# Editing a minibinder against an isochorismatase-like domain

The target is an isochorismatase-like domain-containing protein from Desulfitibacter, possibly just one domain of it. Its site is mostly helical, mixing exposed hydrophobic side chains with polar and charged ones, and is bordered by loops.

Target sequence: MIIVNCINKYFDLNGEKYLGNNCQQVIRNIREKLIIARKVGNPVIYVNDGMPQPKTKRQKFNNAVKEELELLAGESVIYTDTISSFYNTSLEMELDRKNINEIILVGAHTNTTIFFTAVEARIRGLSVIAFEECIISNDKIAHAVFINQMVKNHGIEVF

Starting binder, 82 residues: RRRRRRRRRRRRKRELEREFERALNSIKLFVDYFPGYSSEMLDSLFDDVEEIFEEWAKDDLDDEELEEKKKRFEEFKEEIRQ

The two are predicted to dock like this:
Amino acid sequence: MIIVNCINKYFDLNGEKYLGNNCQQVIRNIREKLIIARKVGNPVIYVNDGMPQPKTKRQKFNNAVKEELELLAGESVIYTDTISSFYNTSLEMELDRKNINEIILVGAHTNTTIFFTAVEARIRGLSVIAFEECIISNDKIAHAVFINQMVKNHGIEVF
Amino acid sequence: RRRRRRRRRRRRKRELEREFERALNSIKLFVDYFPGYSSEMLDSLFDDVEEIFEEWAKDDLDDEELEEKKKRFEEFKEEIRQ
């Protein structure tokens, strides 16, 4: 399970780029999937576009993983400064080391990091699963368009 | 009242137009990142944008405003295909 940008910056009411009222429900939906993944022993990887070493109290808040999704010992955090979770990161290496051939993508944003990561995973020969209730964007048109494109053109299973 | 309805409609219109432009920008970023995206896949992507935008805009934009956005979208498609 790959949890993308579920940080307070986007998902907390006080986050600097808060995605809106639907965030709380999306976090609850992601938490339900996370609990199942942990129960069955599936690996969990966090991918965050935030600062690896935030300095101020405000930066530490914005870059922290949403409380409801607090990571456990042995779960990995990957930091990215690009639109793809694979580019210049350890993500491919971590998936290979764990013999992962199928990923579940959750988080933000549907039309950027989620979609780009999903398409790149498919190109690399991975199976990709997304849940519509577990992905979100600040752009409702792009959200709908890119979900359709995941299914139509990229062989991504969206539930 | 009439003034309050007008103000709400204008705000929804501006929000919808901003969402439209951001969706186009997301398409441009994707095509630039994946230059091997086929013409058929681009056509499918463009058709989805057009269908979804027109459905969501039909209550907020009049026929002239919709035609203006269709023109903007055709210019965008030409830009992407170059």
């Amino acid at each position: 399970m790959i949890i993308v940008n579920c940080i307070n910056k986007y998902f907390d009411l006080n986050g600097e780029k808060y995605l809106g009222n639907n965030c709380q429900q999306v976090i609850r939906n992601i938490r339900e999937k996370l609990i199942i993944a942990r129960k069955v022993g599936n690996p969990v990887i966090y991918v965050n576009d935030g600062m690896p070493q935030p300095k101020t109290k405000r930066q530490k808040f914005n870059n922290a993983v949403k409380e409801e999704l607090e990571l456990l010992a042995g779960e990995s955090v990957i930091y990215t400064d690009t639109i793809s979770s694979f580019y210049n990161t350890s993500l491919e290496m971590e998936l290979d080391r764990k013999n992962i051939n199928e990923i579940i993508l959750v988080g933000a944003h549907t039309n950027t990091t989620i979609f780009f990561t999903a398409v790149e995973a498919r190109i690399r020969g991975l199976s990709v699963i997304a849940f519509e209730e577990c992905i979100i964007s600040n752009d409702k048109i792009a959200h709908a368009v890119f979900i359709n494109q995941m299914v139509k053109n990229h062989g991504i299973e969206v539930f | 009242r009439r003034r309050r309805r007008r103000r709400r409609r204008r705000r929804r219109k501006r929000e919808l137009e901003r969402e439209f432009e951001r969706a186009l920008n997301s398409i441009k970023l994707f095509v630039d990142y994946f230059p091997g995206y086929s013409s058929e896949m681009l056509d499918s992507l463009f058709d989805d944008v057009e269908e979804i935008f027109e459905e969501w805009a039909k209550d907020d934009l009049d026929d002239e405003e919709l035609e203006e956005k269709k023109k903007r979208f055709e210019e965008f498609k030409e830009e992407i295909r170059q």

All structures and binding effects here are model predictions, and none should be taken as an experimental result.

The binder meets the site with its first two helices and the loop between them. Each mutant is made from, and compared with, the best design so far, called the template. Edited residues always belong to the binder, and every residue numbered 83 or higher is the target's.

## 1. S44N/V49F

S44N/V49F, in helix 2, is predicted to improve binding and becomes the template. N44 keeps the serine's side-chain hydrogen bonds to target Q149 and N153, though a backbone bond to Q149 goes. V49 touches only V145, whereas the phenylalanine also reaches I141. Fuller coverage of this hydrophobic patch is a plausible reason, but the edits are not separated.

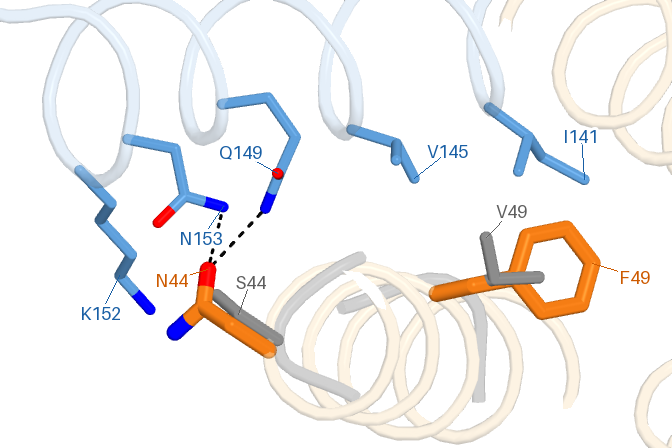
S44N/V49F near I141, V145, Q149 and N153, with old side chains gray, new ones orange and target residues blue. Throughout, dashed lines are the polar contacts of just the one model drawn; the discussion ignores those that don't recur across predictions.

## 2. M41Q

M41Q leaves predicted binding about the same, and the template stands. Glutamine lies against target N153 as methionine does, suggesting that this helix 2 contact does not need a hydrophobic side chain.

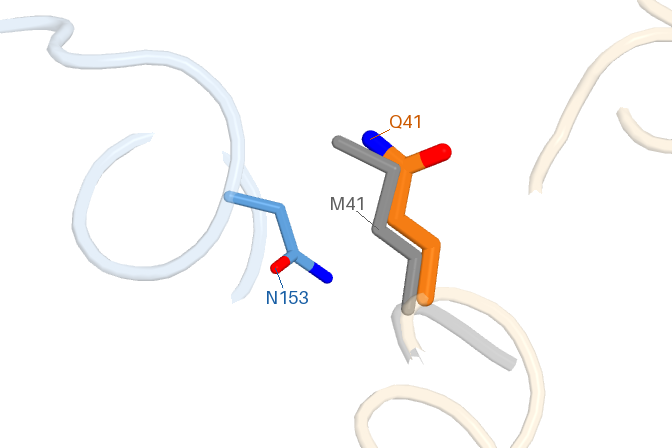
M41Q beside target N153.

## 3. M41S/D48S

M41S/D48S is predicted to bind far more weakly. S41 only grazes Q149 and N153. In helix 2, D48 forms a salt bridge with target K152 and a hydrogen bond to Q149; serine gives up both and bonds to N148 instead. Binder N44 also loses Q149. Shortening both side chains probably strips too much from this polar patch.

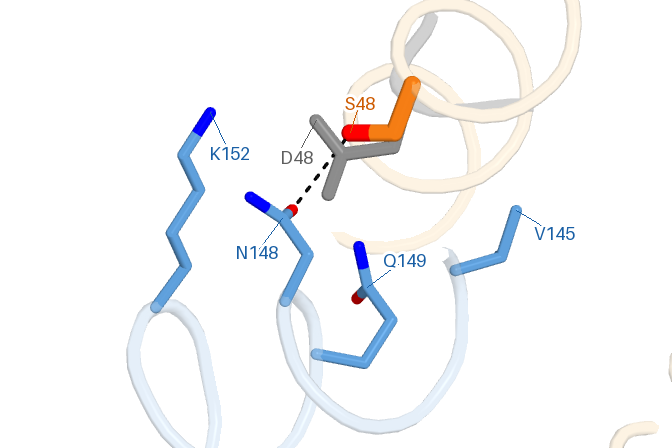
D48S with target V145, N148, Q149 and K152.

## 4. S26N

S26N is predicted to bind more tightly and is carried forward. Like serine, this helix 1 asparagine hydrogen-bonds to target N111 and rests on F146, but its longer amide also bonds to the N111 backbone. That added anchor likely helps. Elsewhere, binder E19 and M41 gain backbone hydrogen bonds, while A23 loses its contacts with D139, I141 and A142.

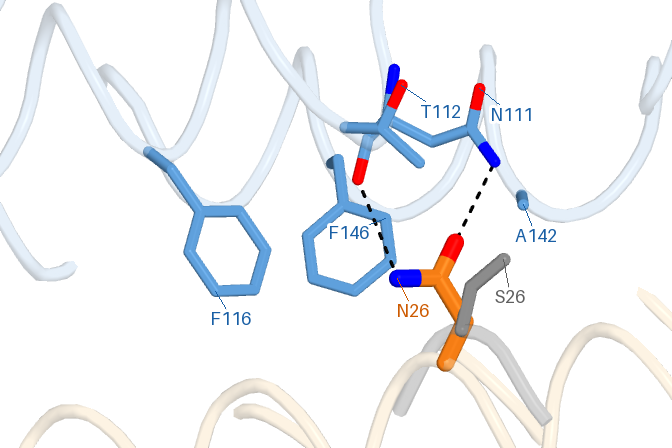
S26N with target N111, T112 and F146.

## 5. R22L/L29V

By the model, R22L/L29V is much less likely to bind. Leucine at 22 still touches target D139 but cannot replace the arginine's salt bridge. Further along helix 1, L29 sits against I83 and F116, which the shorter valine hardly reaches. Either loss could account for the drop.

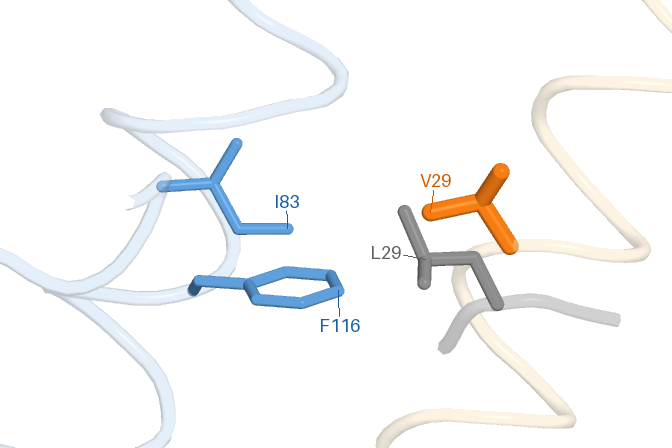
L29V with target I83 and F116.

## 6. M41Q

M41Q, now on the template carrying N26, makes no appreciable difference to predicted binding. Both residues contact target N153 and make a backbone hydrogen bond with it. Binder Y37 gains bonds to Q149 and N153 without evident benefit, and methionine stays.

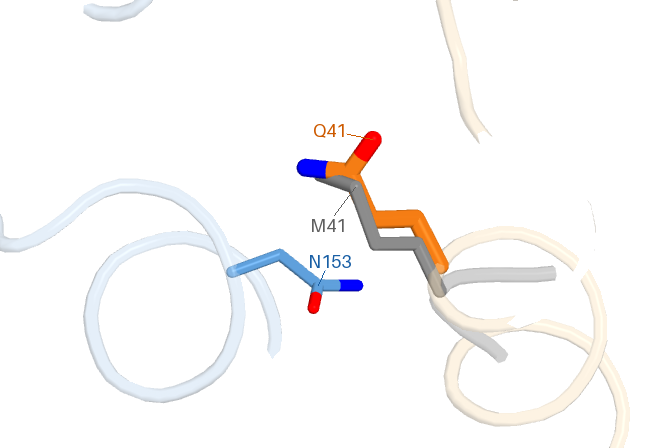
M41Q and its target neighbor N153.

## 7. E19S/F30E

Predicted binding is essentially unchanged by E19S/F30E, so neither helix 1 edit is kept. E19 lies on target K140 and I141 and bonds to their backbone; serine bonds to D139 instead. F30 contacts F115, F116 and V119, while glutamate lies along F115, F116 and F146 and hydrogen-bonds to Q149. Binder N44 and D48 both lose their bonds to Q149.

A carboxylate among aromatic rings would usually be costly. Its new hydrogen bond may compensate, as may removing the acid near D139.

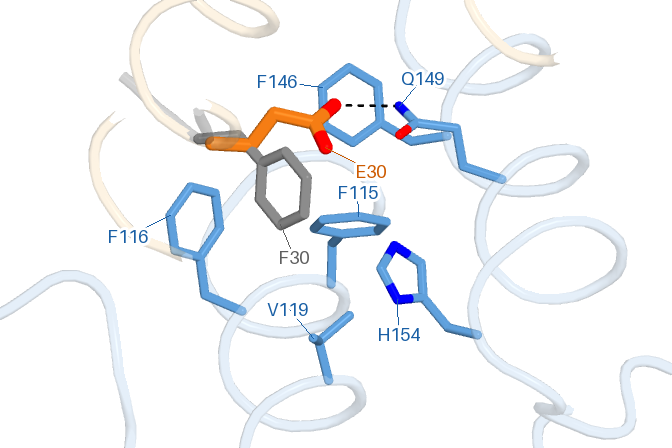
F30E among target F115, F116, V119, F146 and Q149.

## 8. E78D

E78D is neutral for predicted binding and is not adopted. Neither acid makes a lasting target contact from helix 3, so little change is expected.

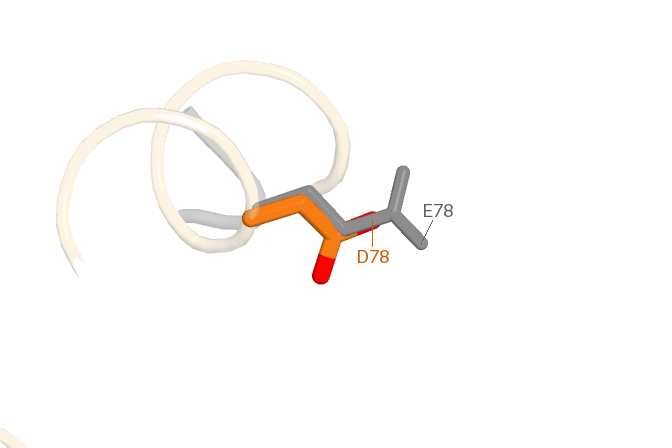
E78D, with no target residue close enough to be drawn.

## 9. M41L/N44Q

M41L/N44Q is predicted to impair binding. Leucine still touches target N153, but the backbone hydrogen bond disappears. N44 bonds to Q149 and rests on K152, whereas the longer glutamine bonds to N153 instead. The start of helix 2 may fit less well, though neither edit can be singled out.

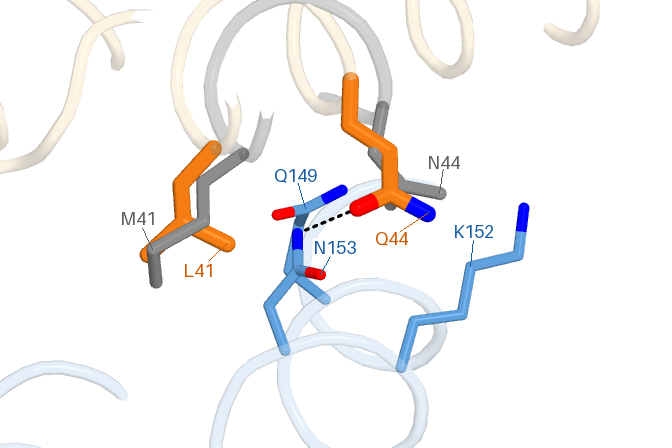
M41L/N44Q with target Q149, K152 and N153.

## 10. D48E/I52V

D48E/I52V is predicted to bind more weakly. Glutamate preserves the salt bridge to target K152 but loses the bond to Q149 and the close packing against the lysine. A turn further on, valine keeps V145 and trades the isoleucine's A144 contact for I141. Both edits conserve chemistry, which suggests that side-chain length matters at one or both positions.

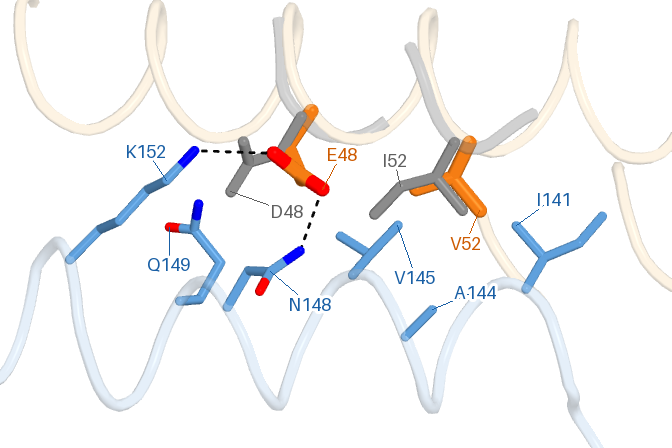
D48E/I52V with target I141, A144, V145, Q149 and K152.

## 11. N26L/F30Y

The model finds N26L/F30Y far less likely to bind. Leucine touches target N111 and T112 but cannot make the asparagine's hydrogen bonds. Y30 keeps F115 and F116 and exchanges V119 for F146, while binder Y37 loses H154. The missing N111 anchor is a natural suspect, although this pair alone cannot establish that.

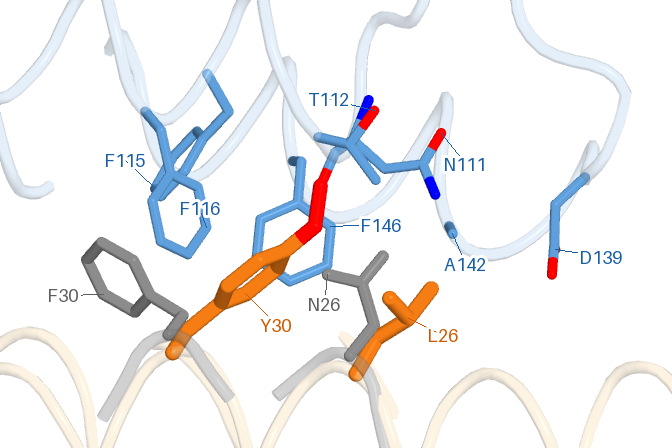
N26L/F30Y with target N111, T112, F115, F116 and F146.

## 12. Y33F/F49I

Y33F/F49I is predicted to impair binding severely. At the end of helix 1, F33 keeps the tyrosine's contacts with target I83 and F116 and adds S84, but lacks the hydroxyl that reaches E120 in several other models. I49 retains V145 and loses I141, like the original valine. Both changes may contribute, though the contacts hardly explain so large a drop.

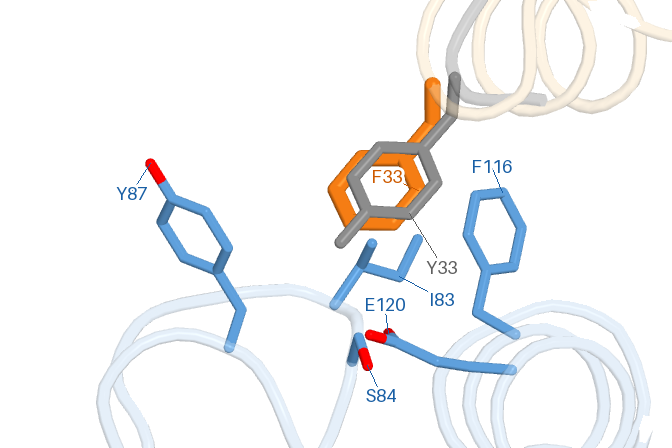
Y33F with target I83, S84, F116 and E120.

## 13. N26F/M41T

Weaker binding is predicted for N26F/M41T. The phenylalanine spreads over target T112, D139 and F146 but forfeits the hydrogen bonds to N111. T41 touches N153 without the backbone bond. As with leucine at 26, hydrophobic contact seems a poor substitute for the amide, though threonine may share the cost.

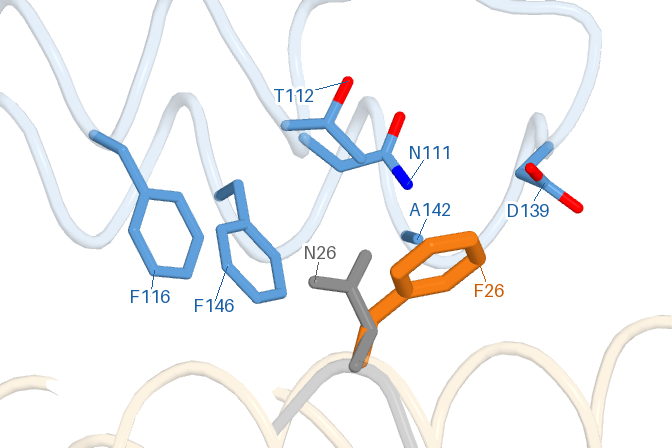
N26F with target N111, T112, D139 and F146.

## 14. D48W

D48W makes binding less likely, by the model. Tryptophan lies on target V145 and N148, abandoning the K152 salt bridge and the Q149 hydrogen bond. This single edit, with the earlier serine and glutamate mutants, suggests that a short acid suits the position better than bulk does.

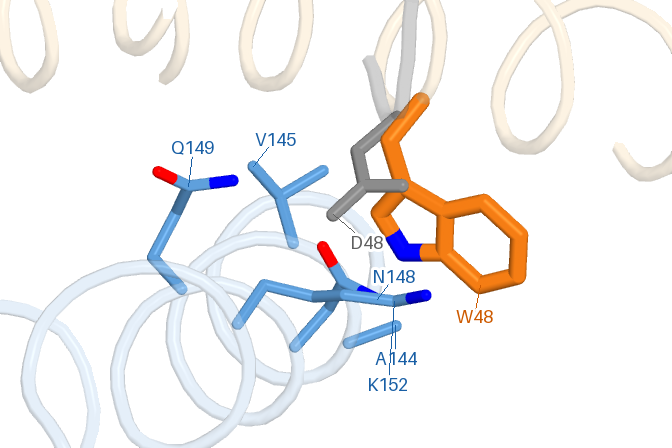
D48W with target V145, N148, Q149 and K152.

## 15. A23H/F34L

A23H/F34L is predicted to bind much more weakly. The model cannot place this mutant reliably, so its contacts are unknown. In the template, A23 in helix 1 just brushes target A142, and F34 in the loop covers F116, V119, E120 and I123. Histidine might crowd the interface, or leucine might leave that broad patch underfilled.

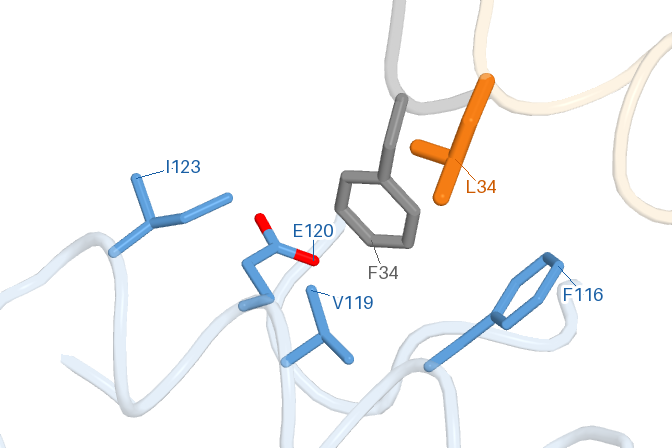
F34L with target F116, V119, E120 and I123.

## 16. F30Y

F30Y alone leaves predicted binding roughly level, and the template is retained. The ring keeps target F115 and F116, loses V119, and gains F146 and H154, to which the tyrosine also hydrogen-bonds. These changes apparently balance. That points to N26L, alone or in combination, as the main cost in mutant 11.

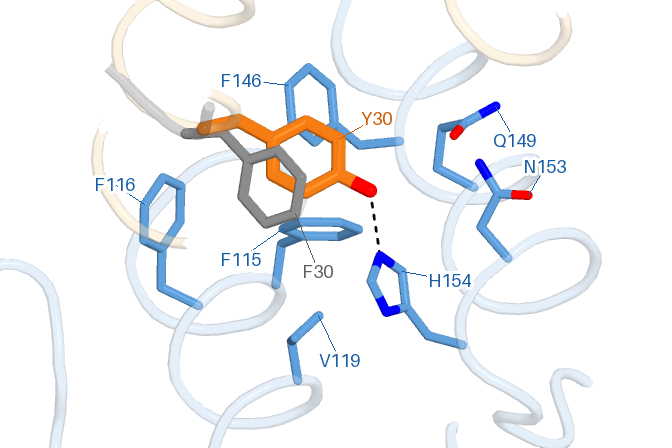
F30Y with target F115, F116, V119, F146 and H154.

## 17. F30Y/Y37L

F30Y/Y37L is predicted to improve binding and becomes the template. Y30 contacts target F115 and F146 and hydrogen-bonds to H154. In the loop, Y37 leans on and bonds to that same histidine, whereas leucine scarcely touches it. Binder Y33 gains a bond to E120, and N44 shifts from Q149 and K152 to N153.

Since F30Y alone is neutral, the gain depends on Y37L, at least alongside Y30. Perhaps two tyrosines compete for H154, but the contacts do not settle this.

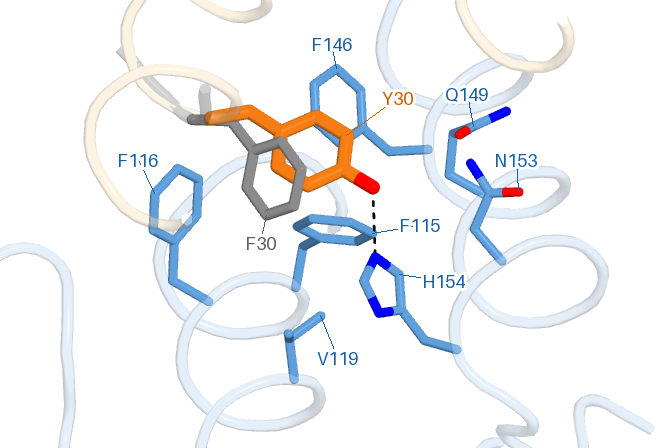
F30Y with target F115, F146 and H154.

## The final design

Mutant 17 is the best overall. It carries S26N/F30Y/Y37L/S44N/V49F and is predicted to bind far more tightly than the starting design, with a confidently modelled interface.

Final sequence: RRRRRRRRRRRRKRELEREFERALNNIKLYVDYFPGLSSEMLDNLFDDFEEIFEEWAKDDLDDEELEEKKKRFEEFKEEIRQ

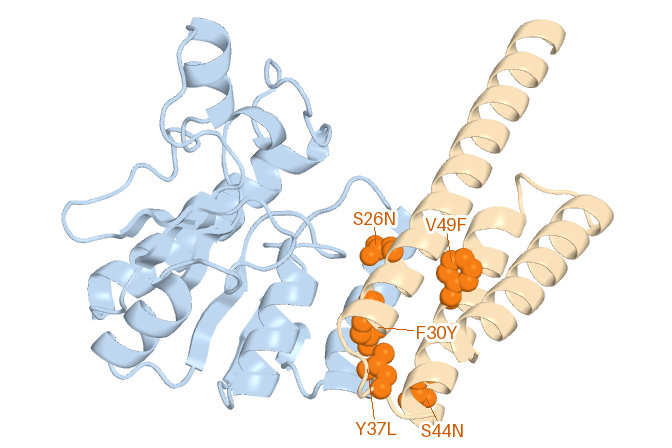
The final complex, with the target pale blue, the binder pale orange and side chains that differ from the start as orange spheres.

## What this target wants

The predictions favor hydrophobic cover over two patches. Binder L29, Y33 and F34 spread across target I83, F116, V119 and I123, with Y33 also bonding to E120. F49, I52, F53 and W56 cover the surface around target I141, A144 and V145. Mutants that shrink residues 29, 34, 49 or 52 fare worse, though always alongside another edit.

Around these patches, the predictions favor well-matched polar groups: asparagine at 26 for target N111, aspartate at 48 for K152 and Q149, and probably arginine at 22 for D139 and asparagine at 44 for Q149 or N153. Tyrosine at 30 suits F115, F146 and H154 when paired with leucine at 37. Position 41 accepts methionine or glutamine, and the acid at 78 can be shortened without predicted cost.

The model argues against hydrophobic replacements at 26 and 48, even when they add packing. Less firmly, it disfavors losing the charge at 22 or the hydroxyl at 33, shortening or branching residue 41, and enlarging A23.